A loop phenylalanine lies at the heart of this site on the nuclease-associated modular DNA-binding 1 domain-containing protein. The starting nanobody meets it with CDR1 and CDR3, while CDR2 rests against an adjoining acidic helix.

Target sequence: MGKTRKLNQLDYETGKVIRTFSSLSEACDEFGISLYNIWHAIEKKNGIMPIKKLRFEYAEERVNNTKRKVKQLDYETGELIETYNNMEDAASDNFISVKALRKALSKRDGYMPVAKLRFEFI

Starting nanobody, numbered sequentially along the chain: QVQLVESGGGSVQPGESLRLSCQASGRTVSDLLMAWYRQAPGKQRELVARITGFGRAYYGDSAWGRFTISRDNTRNTVYLQMTSLNVEDTAVYYCNGWERIEDDEIPPDQYWGRGTQVTVSS

Predicted structure:
Amino acid sequence: MGKTRKLNQLDYETGKVIRTFSSLSEACDEFGISLYNIWHAIEKKNGIMPIKKLRFEYAEERVNNTKRKVKQLDYETGELIETYNNMEDAASDNFISVKALRKALSKRDGYMPVAKLRFEFI
Amino acid sequence: QVQLVESGGGSVQPGESLRLSCQASGRTVSDLLMAWYRQAPGKQRELVARITGFGRAYYGDSAWGRFTISRDNTRNTVYLQMTSLNVEDTAVYYCNGWERIEDDEIPPDQYWGRGTQVTVSS
């Protein structure tokens, strides 16, 4: 039934990649879930299966994280300052590297303490 | 070697306007996070205005609604247009440029001008 697509299992709360499966079938076998249910979660529910506390995405979608919209928040208060169409724009506007921004978003909850900048994915 | 040179300071009466200029050499103003700071006698240096990479302005509380920061890339110059000046605006005004942050654990290089005096008195 169609092509084999690699599947990332994400941490339910944080969205960080825990591990990668070679196929939907492999993940289904591991967790005892149907192909329809995992497909439905990915296509309709942002990969979230709340009863089992599982979260998935297709692995090739991870490569496109730099295209996600980003919001800049006040470092101290969390008040919205600005929105950007992607990480490249947020980084260019704020004079930081995309690498530094990605590290903040993925590993530091969006905080950059030296620059006093704060970001979140939208 | 990066140099920032302020000009346009002087003595004015309350309610009058003044335009400060900051001309850069050694770097283009569009490649730095450019800002104006001021320091009144006996007070700490405070942010007046900052201009982002895309030309968006951020203002300190004392400048909000009265001052306008702008950038002219063809003259390699950043301006501060000040209107409705009052005695509390008396200070030395400094141009500042901040290099791009490659890694948030390492403070970037900063450049400061020598400052230009603004005096507002009756």
């Amino acid at each position: 039934m169609g092509k084999t697509r690699k599947l990332n299992q994400l941490d339910y709360e944080t969205g960080k990649v825990i591990r990668t499966f070679s196929s939907l079938s492999e993940a289904c076998d591991e967790f005892g879930i149907s192909l329809y249910n995992i497909w439905h979660a990915i296509e309709k529910k942002n990969g979230i299966m709340p009863i089992k506390k599982l979260r998935f995405e297709y692995a090739e979608e991870r490569v496109n994280n730099t295209k996600r919209k980003v919001k800049q928040l006040d470092y101290e208060t969390g008040e919205l300052i600005e929105t950007y169409n992607n990480m490249e724009d947020a980084a260019s506007d704020n004079f930081i590297s995309v690498k530094a921004l990605r590290k903040a978003l993925s590993k530091r909850d969006g905080y950059m303490p030296v620059a006093k900048l704060r970001f979140e994915f939208i | 070697q990066v140099q920032l040179v302020e000009s346009g300071g002087g003595s004015v009466q309350p309610g009058e306007s003044l335009r400060l200029s900051c001309q850069a050499s050694g770097r283009t103003v569009s490649d730095l996070l450019m800002a104006w700071y001021r320091q009144a006698p006996g007070k700490q240096r405070e942010l007046v205005a900052r201009i982002t990479g895309f030309g968006r302005a951020y203002y300190g509380d004392s400048a909000w609604g009265r001052f306008t920061i702008s950038r002219d890339n063809t003259r390699n110059t950043v301006y501060l247009q000040m209107t409705s000046l009052n005695v509390e605006d008396t200070a030395v005004y400094y141009c500042n440029g901040w290099e791009r942050i490659e890694d948030d654990e390492i403070p970037p290089d900063q450049y400061w001008g020598r400052g230009t005096q603004v005096t507002v008195s009756s």

All structures and binding effects described here are computed, not measured. Each round alters the parent, the best design so far.

## Round 1: Asp104

Binder Asp104, in CDR3, becomes Tyr. The aspartate lies against target Met112 and Val114 and hydrogen-bonds to the backbone of Val114 and Ala115. The swap is predicted to be detrimental to binding and is dropped. Tyrosine contacts target Lys103, Arg108 and Met112, but apparently this cannot repay the lost backbone bonds and the broken salt bridge from binder Glu105 to Lys103.

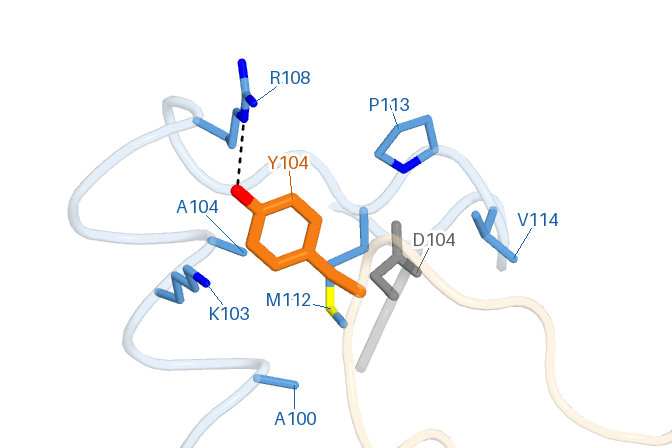
Asp104 (gray) to Tyr (orange), with target residues including Lys103, Arg108, Met112 and Val114 in blue. These views use one predicted model apiece and draw its polar contacts as dashes; only those that persist from model to model count as bonds in the text.

## Round 2: Arg56 and Glu102

The swaps are Arg56 to Asn in CDR2 and Glu102 to Leu in CDR3. Arg56 forms a salt bridge with target Glu82, and the Glu102 backbone bonds to target Ser97. Predicted binding is reduced, so the parent stays. Leu102 keeps the backbone bond, while Asn56 offers Glu82 only a hydrogen bond, making the lost charge pair a plausible cause.

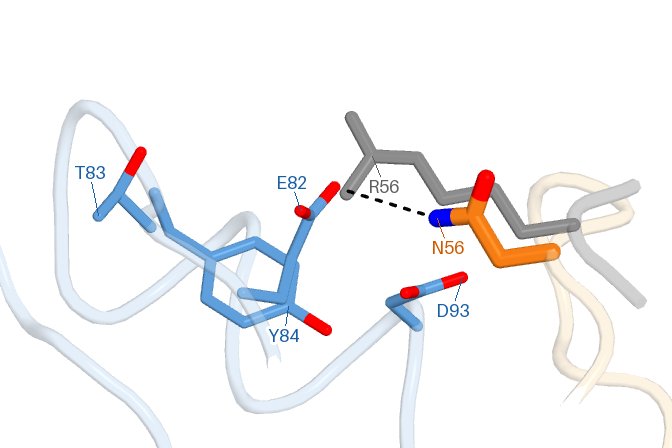
Arg56 to Asn, beside target Glu82, Tyr84 and Asp93.

## Round 3: Arg56 and Glu105

Arg56 to Tyr accompanies Glu105 to Leu in CDR3. The arginine pairs with target Glu82, the glutamate with target Lys103 and Arg108. Together the swaps shift computed binding very unfavorably and are discarded. No reliable pose emerges, though removing complementary charges from both loops may explain the loss.

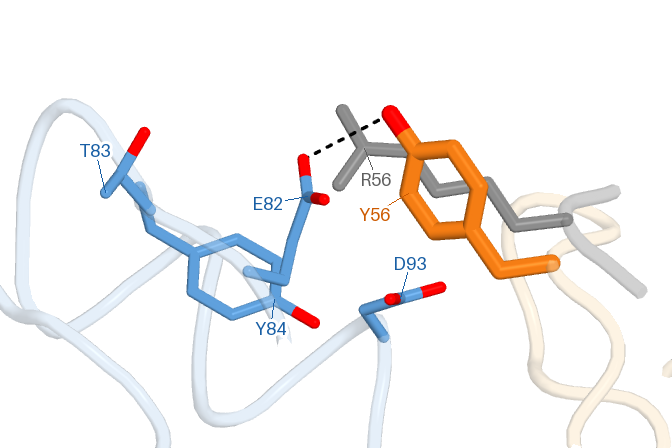
Arg56 to Tyr, with target Glu82, Tyr84 and Asp93.

## Round 4: Arg56 and Pro107

Arg56 to Met again removes the partner of target Glu82, while Pro107 to Trp replaces a CDR3 residue resting on target Val114. This binder is a far weaker predicted hit than the parent, which stays. Its placement is too uncertain to separate lost charge from added bulk.

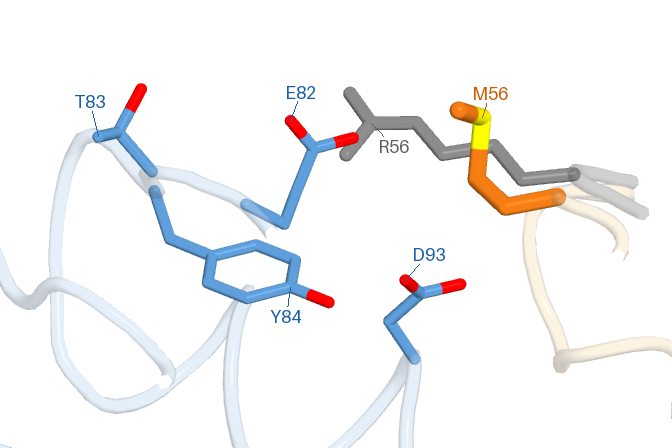
Arg56 to Met, with target Glu82, Tyr84 and Asp93.

## Round 5: Phe54

Phe54 to Arg replaces a CDR2 ring lying across Asp89, Ser92 and Asp93 of the target helix. The swap is expected to harm binding and is not kept. Arginine forms a salt bridge with Asp93 and reaches target Tyr84, but leaves Asp89 and Ser92. Covering this helix seems to matter more than matching its charge.

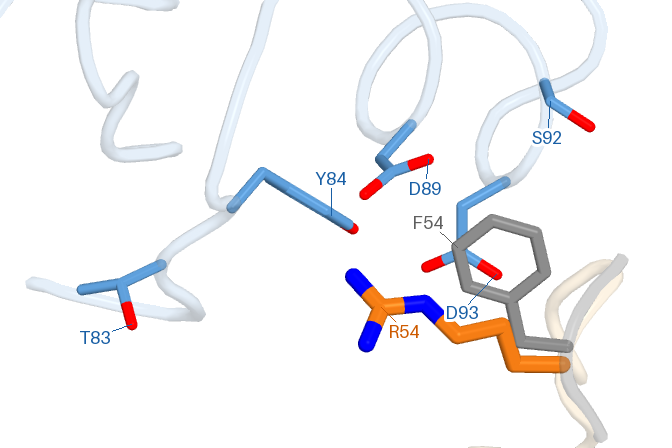
Phe54 to Arg, near target Tyr84, Asp89, Ser92 and Asp93.

## Round 6: Gly53

Gly53 to Arg adds a side chain where the CDR2 backbone hydrogen-bonds to target Asp93. Predicted binding is essentially unchanged, and glycine stays. Arginine preserves that bonding and adds contacts with target Ser92 and Phe95, perhaps offset by the cost of ordering a flexible side chain.

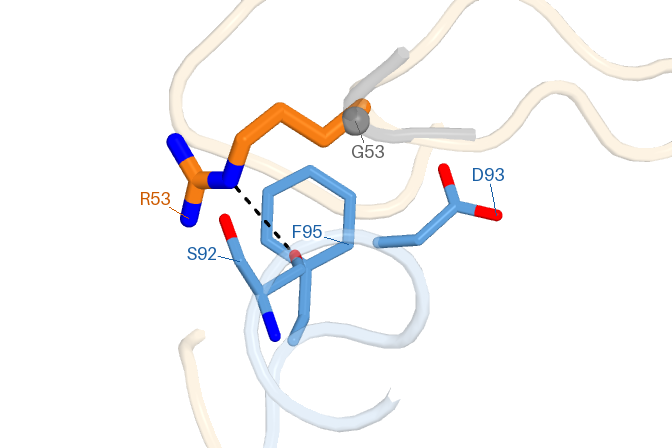
Gly53 to Arg, with target Ser92, Asp93 and Phe95.

## Round 7: Trp98

Trp98 to Arg alters a CDR3 residue with no lasting hold on the target. The swap shifts modelled binding favorably and enters the parent. Arg98 hydrogen-bonds to the backbone of target Asn94 and Phe95. Its long reach and donor groups suit backbone carbonyls, which probably explains the gain.

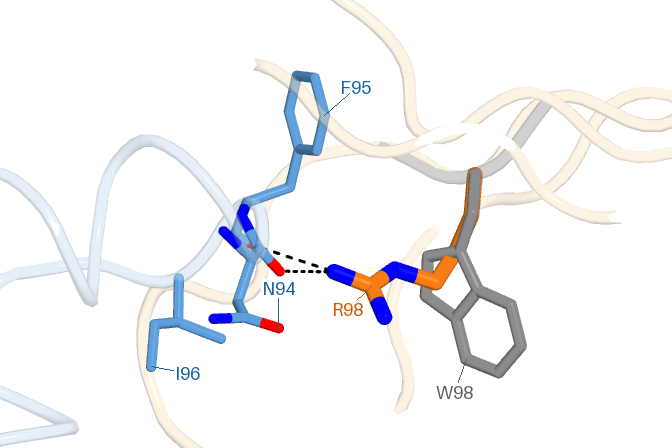
Trp98 to Arg, beside target Asn94, Phe95 and Ile96.

## Round 8: Asp103

Asp103 to Val changes a CDR3 residue that only grazes target Ala100. The result is a predicted hit comparable to the parent, and aspartate remains. Valine finds no stable contact, so little appears to be lost or gained.

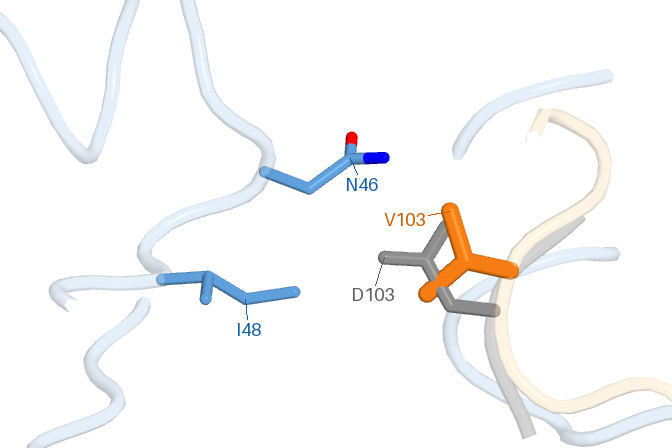
Asp103 to Val, with target Asn46 and Ile48 and the old binder overlaid on the new pose.

## Round 9: Arg56 and Glu102

Arg56 to Gln is paired with Glu102 to Asn. In this parent, Arg56 leans on target Glu82 and forms a salt bridge with Asp93, while the Glu102 backbone bonds to target Ser97. Computed binding is reduced, and neither swap is kept. Asn102 retains its bond, but Gln56 merely brushes Glu82, again suggesting that the arginine is missed.

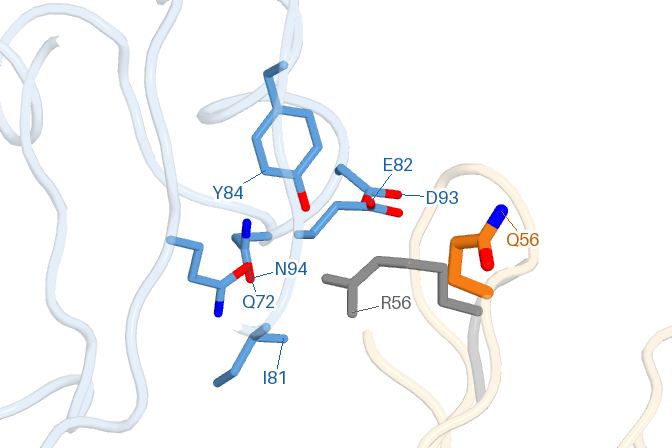
Arg56 to Gln, among target Gln72, Glu82, Tyr84 and Asp93.

## Round 10: Leu32 and Arg100

The swaps are Leu32 to Phe in CDR1 and Arg100 to Gln in CDR3. The leucine skims target Phe95, and the arginine lies along Phe95, Ile96 and Ser97. The pair is predicted to benefit binding and is carried forward.

Phe32 remains marginal, and Gln100 keeps Phe95 and Ile96. Target Lys103 trades its salt bridge from binder Glu105 to Asp103, while binder Ile101 leaves target Ala115. These contacts do not clearly explain the gain, and neither swap can claim it alone.

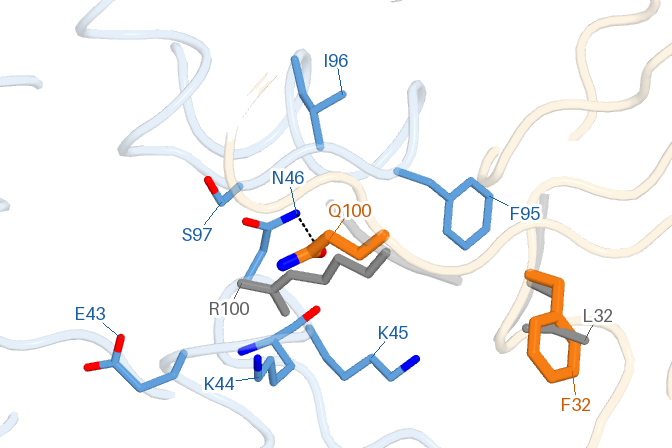
Arg100 to Gln and Leu32 to Phe near target Phe95, Ile96 and Ser97, with the old binder overlaid on the new pose.

## Round 11: Gln100 and Asp103

Gln100 to Ser shortens a side chain touching target Phe95 and Ile96, and Asp103 to Glu lengthens the partner of target Lys103. The swaps leave predicted binding about where it was, so the parent stands. Ser100 touches only Phe95, Glu103 pairs with target Lys99, and binder Glu105 regains Lys103. These charge pairings may be roughly interchangeable.

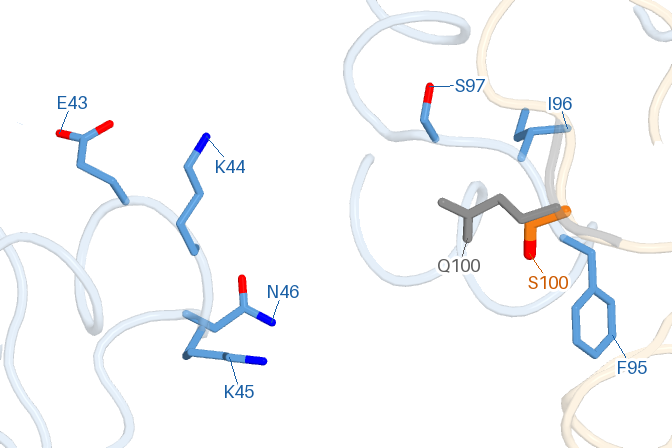
Gln100 to Ser, with target Phe95, Ile96 and Ser97.

## Round 12: Asp104

Asp104 to Trp replaces the carboxylate bonded to the backbone of target Val114 and Ala115. This binder is a far weaker predicted hit and is set aside. It has no dependable pose, but as with tyrosine, a large ring probably cannot substitute for a compact hydrogen-bond acceptor.

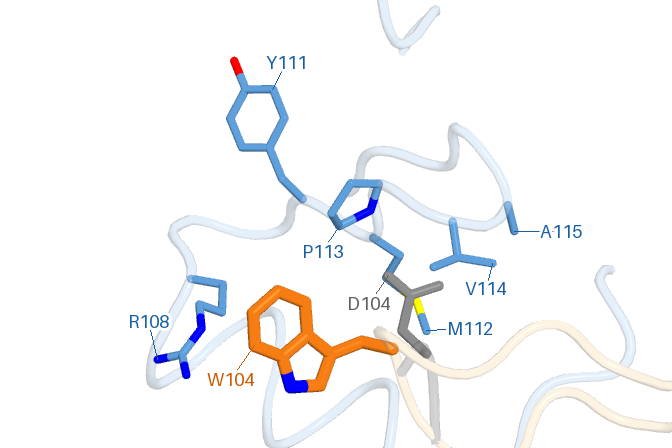
Asp104 to Trp, with target Met112, Val114 and Ala115.

## Round 13: Ser30 and Thr52

Ser30 to Trp in CDR1 joins Thr52 to Phe in CDR2. The serine scarcely reaches target Phe95, and the threonine touches and hydrogen-bonds to target Asp93. The pair is expected to benefit binding and enters the parent.

Phe52 gives up the hydrogen bond but covers Asp93 and Asn94, Trp30 stays peripheral, and binder Phe54 loses a contact with target Tyr84. Broader packing at position 52 may help, although its effect is not isolated.

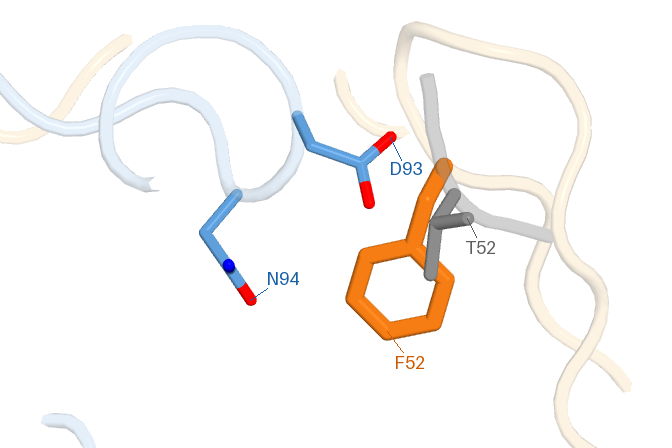
Thr52 to Phe, beside target Asp93 and Asn94.

## Round 14: Phe52 and Gly53

The swaps are Phe52 to Ser and Gly53 to Pro. The ring covers target Asp93 and Asn94, and the glycine backbone bonds to Asp93. Predicted binding is greatly reduced, and the parent stays.

Both new residues touch target Phe95, and Ser52 bonds to the target's Ser92 backbone. Binder Arg50 and Arg56 gain polar contacts, but positions 53 and 54 lose Asp93, and Phe54 also leaves Asp89. Proline lacks a backbone NH, which could explain why it appears disruptive where arginine is tolerated.

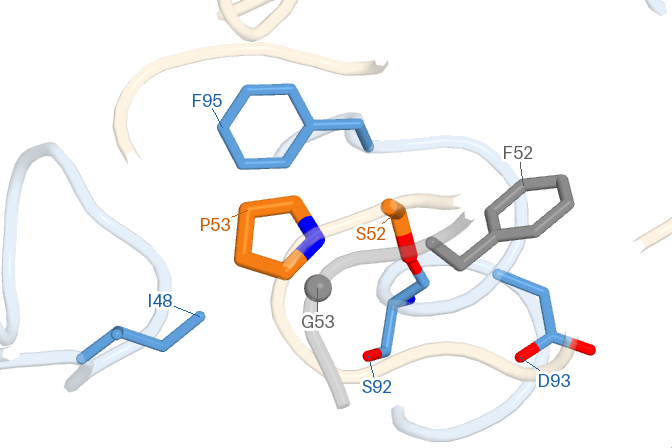
Phe52 to Ser and Gly53 to Pro near target Ser92, Asp93 and Phe95, with the old binder overlaid on the new pose.

## Round 15: Phe54 and Ile101

Phe54 to Arg is combined with Ile101 to Met in CDR3. The ring spans the acidic helix, while Ile101 contacts target Ile96 and pairs backbone to backbone with Phe95 and Ser97. The swaps shift computed binding unfavorably and are dropped.

Met101 keeps those contacts and adds target Ala115. Arg54 leaves target Asp89 and Ser92 and pairs with Glu82, while binder Arg56 moves its packing from Glu82 to Ile81. Given round 5, Arg54 is the likelier cause.

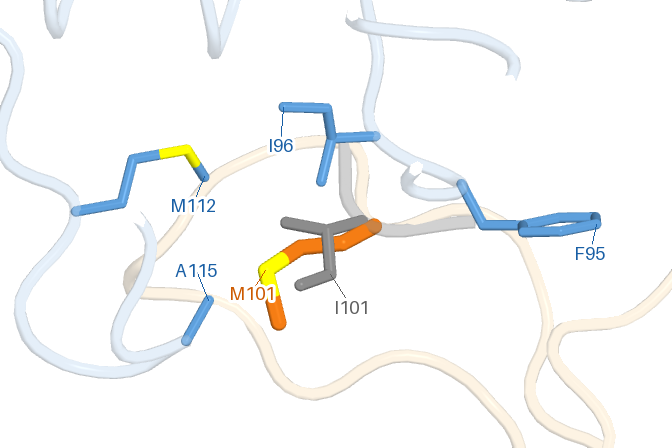
Ile101 to Met, among target Phe95, Ile96, Met112 and Ala115.

## What the target favors

The best design is the parent from round 13, predicted to bind far better than the start. It carries Ser30 to Trp, Leu32 to Phe, Thr52 to Phe, Trp98 to Arg and Arg100 to Gln.

Final sequence: QVQLVESGGGSVQPGESLRLSCQASGRTVWDFLMAWYRQAPGKQRELVARIFGFGRAYYGDSAWGRFTISRDNTRNTVYLQMTSLNVEDTAVYYCNGREQIEDDEIPPDQYWGRGTQVTVSS

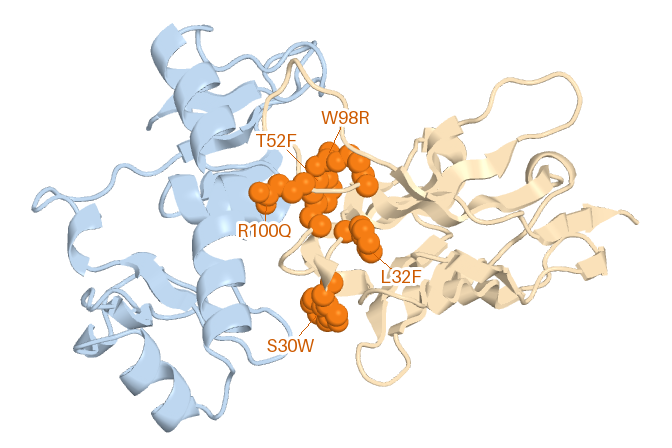
The final complex, with the target pale blue, the binder pale orange and side chains that differ from the start as orange spheres.

The predictions favor a CDR3 that satisfies the target's loop backbone: a long donor at binder position 98, main-chain bonding at 101 and 102, and a compact aspartate at 104. Binder Leu33 and Gln100 lie against target Phe95, and Glu105 pairs with target Arg108.

At the acidic helix, they favor binder Phe54, an available backbone NH at 53 and probably arginine at 56, though that residue is never changed alone. Aromatics at 30, 32 and 52 and glutamine at 100 are supported only as members of pairs. Binder position 103 appears tolerant. The swaps to avoid are large rings at 104, arginine at 54, proline at 53 together with serine at 52, and stripping the salt bridges from CDR2 and CDR3 at once.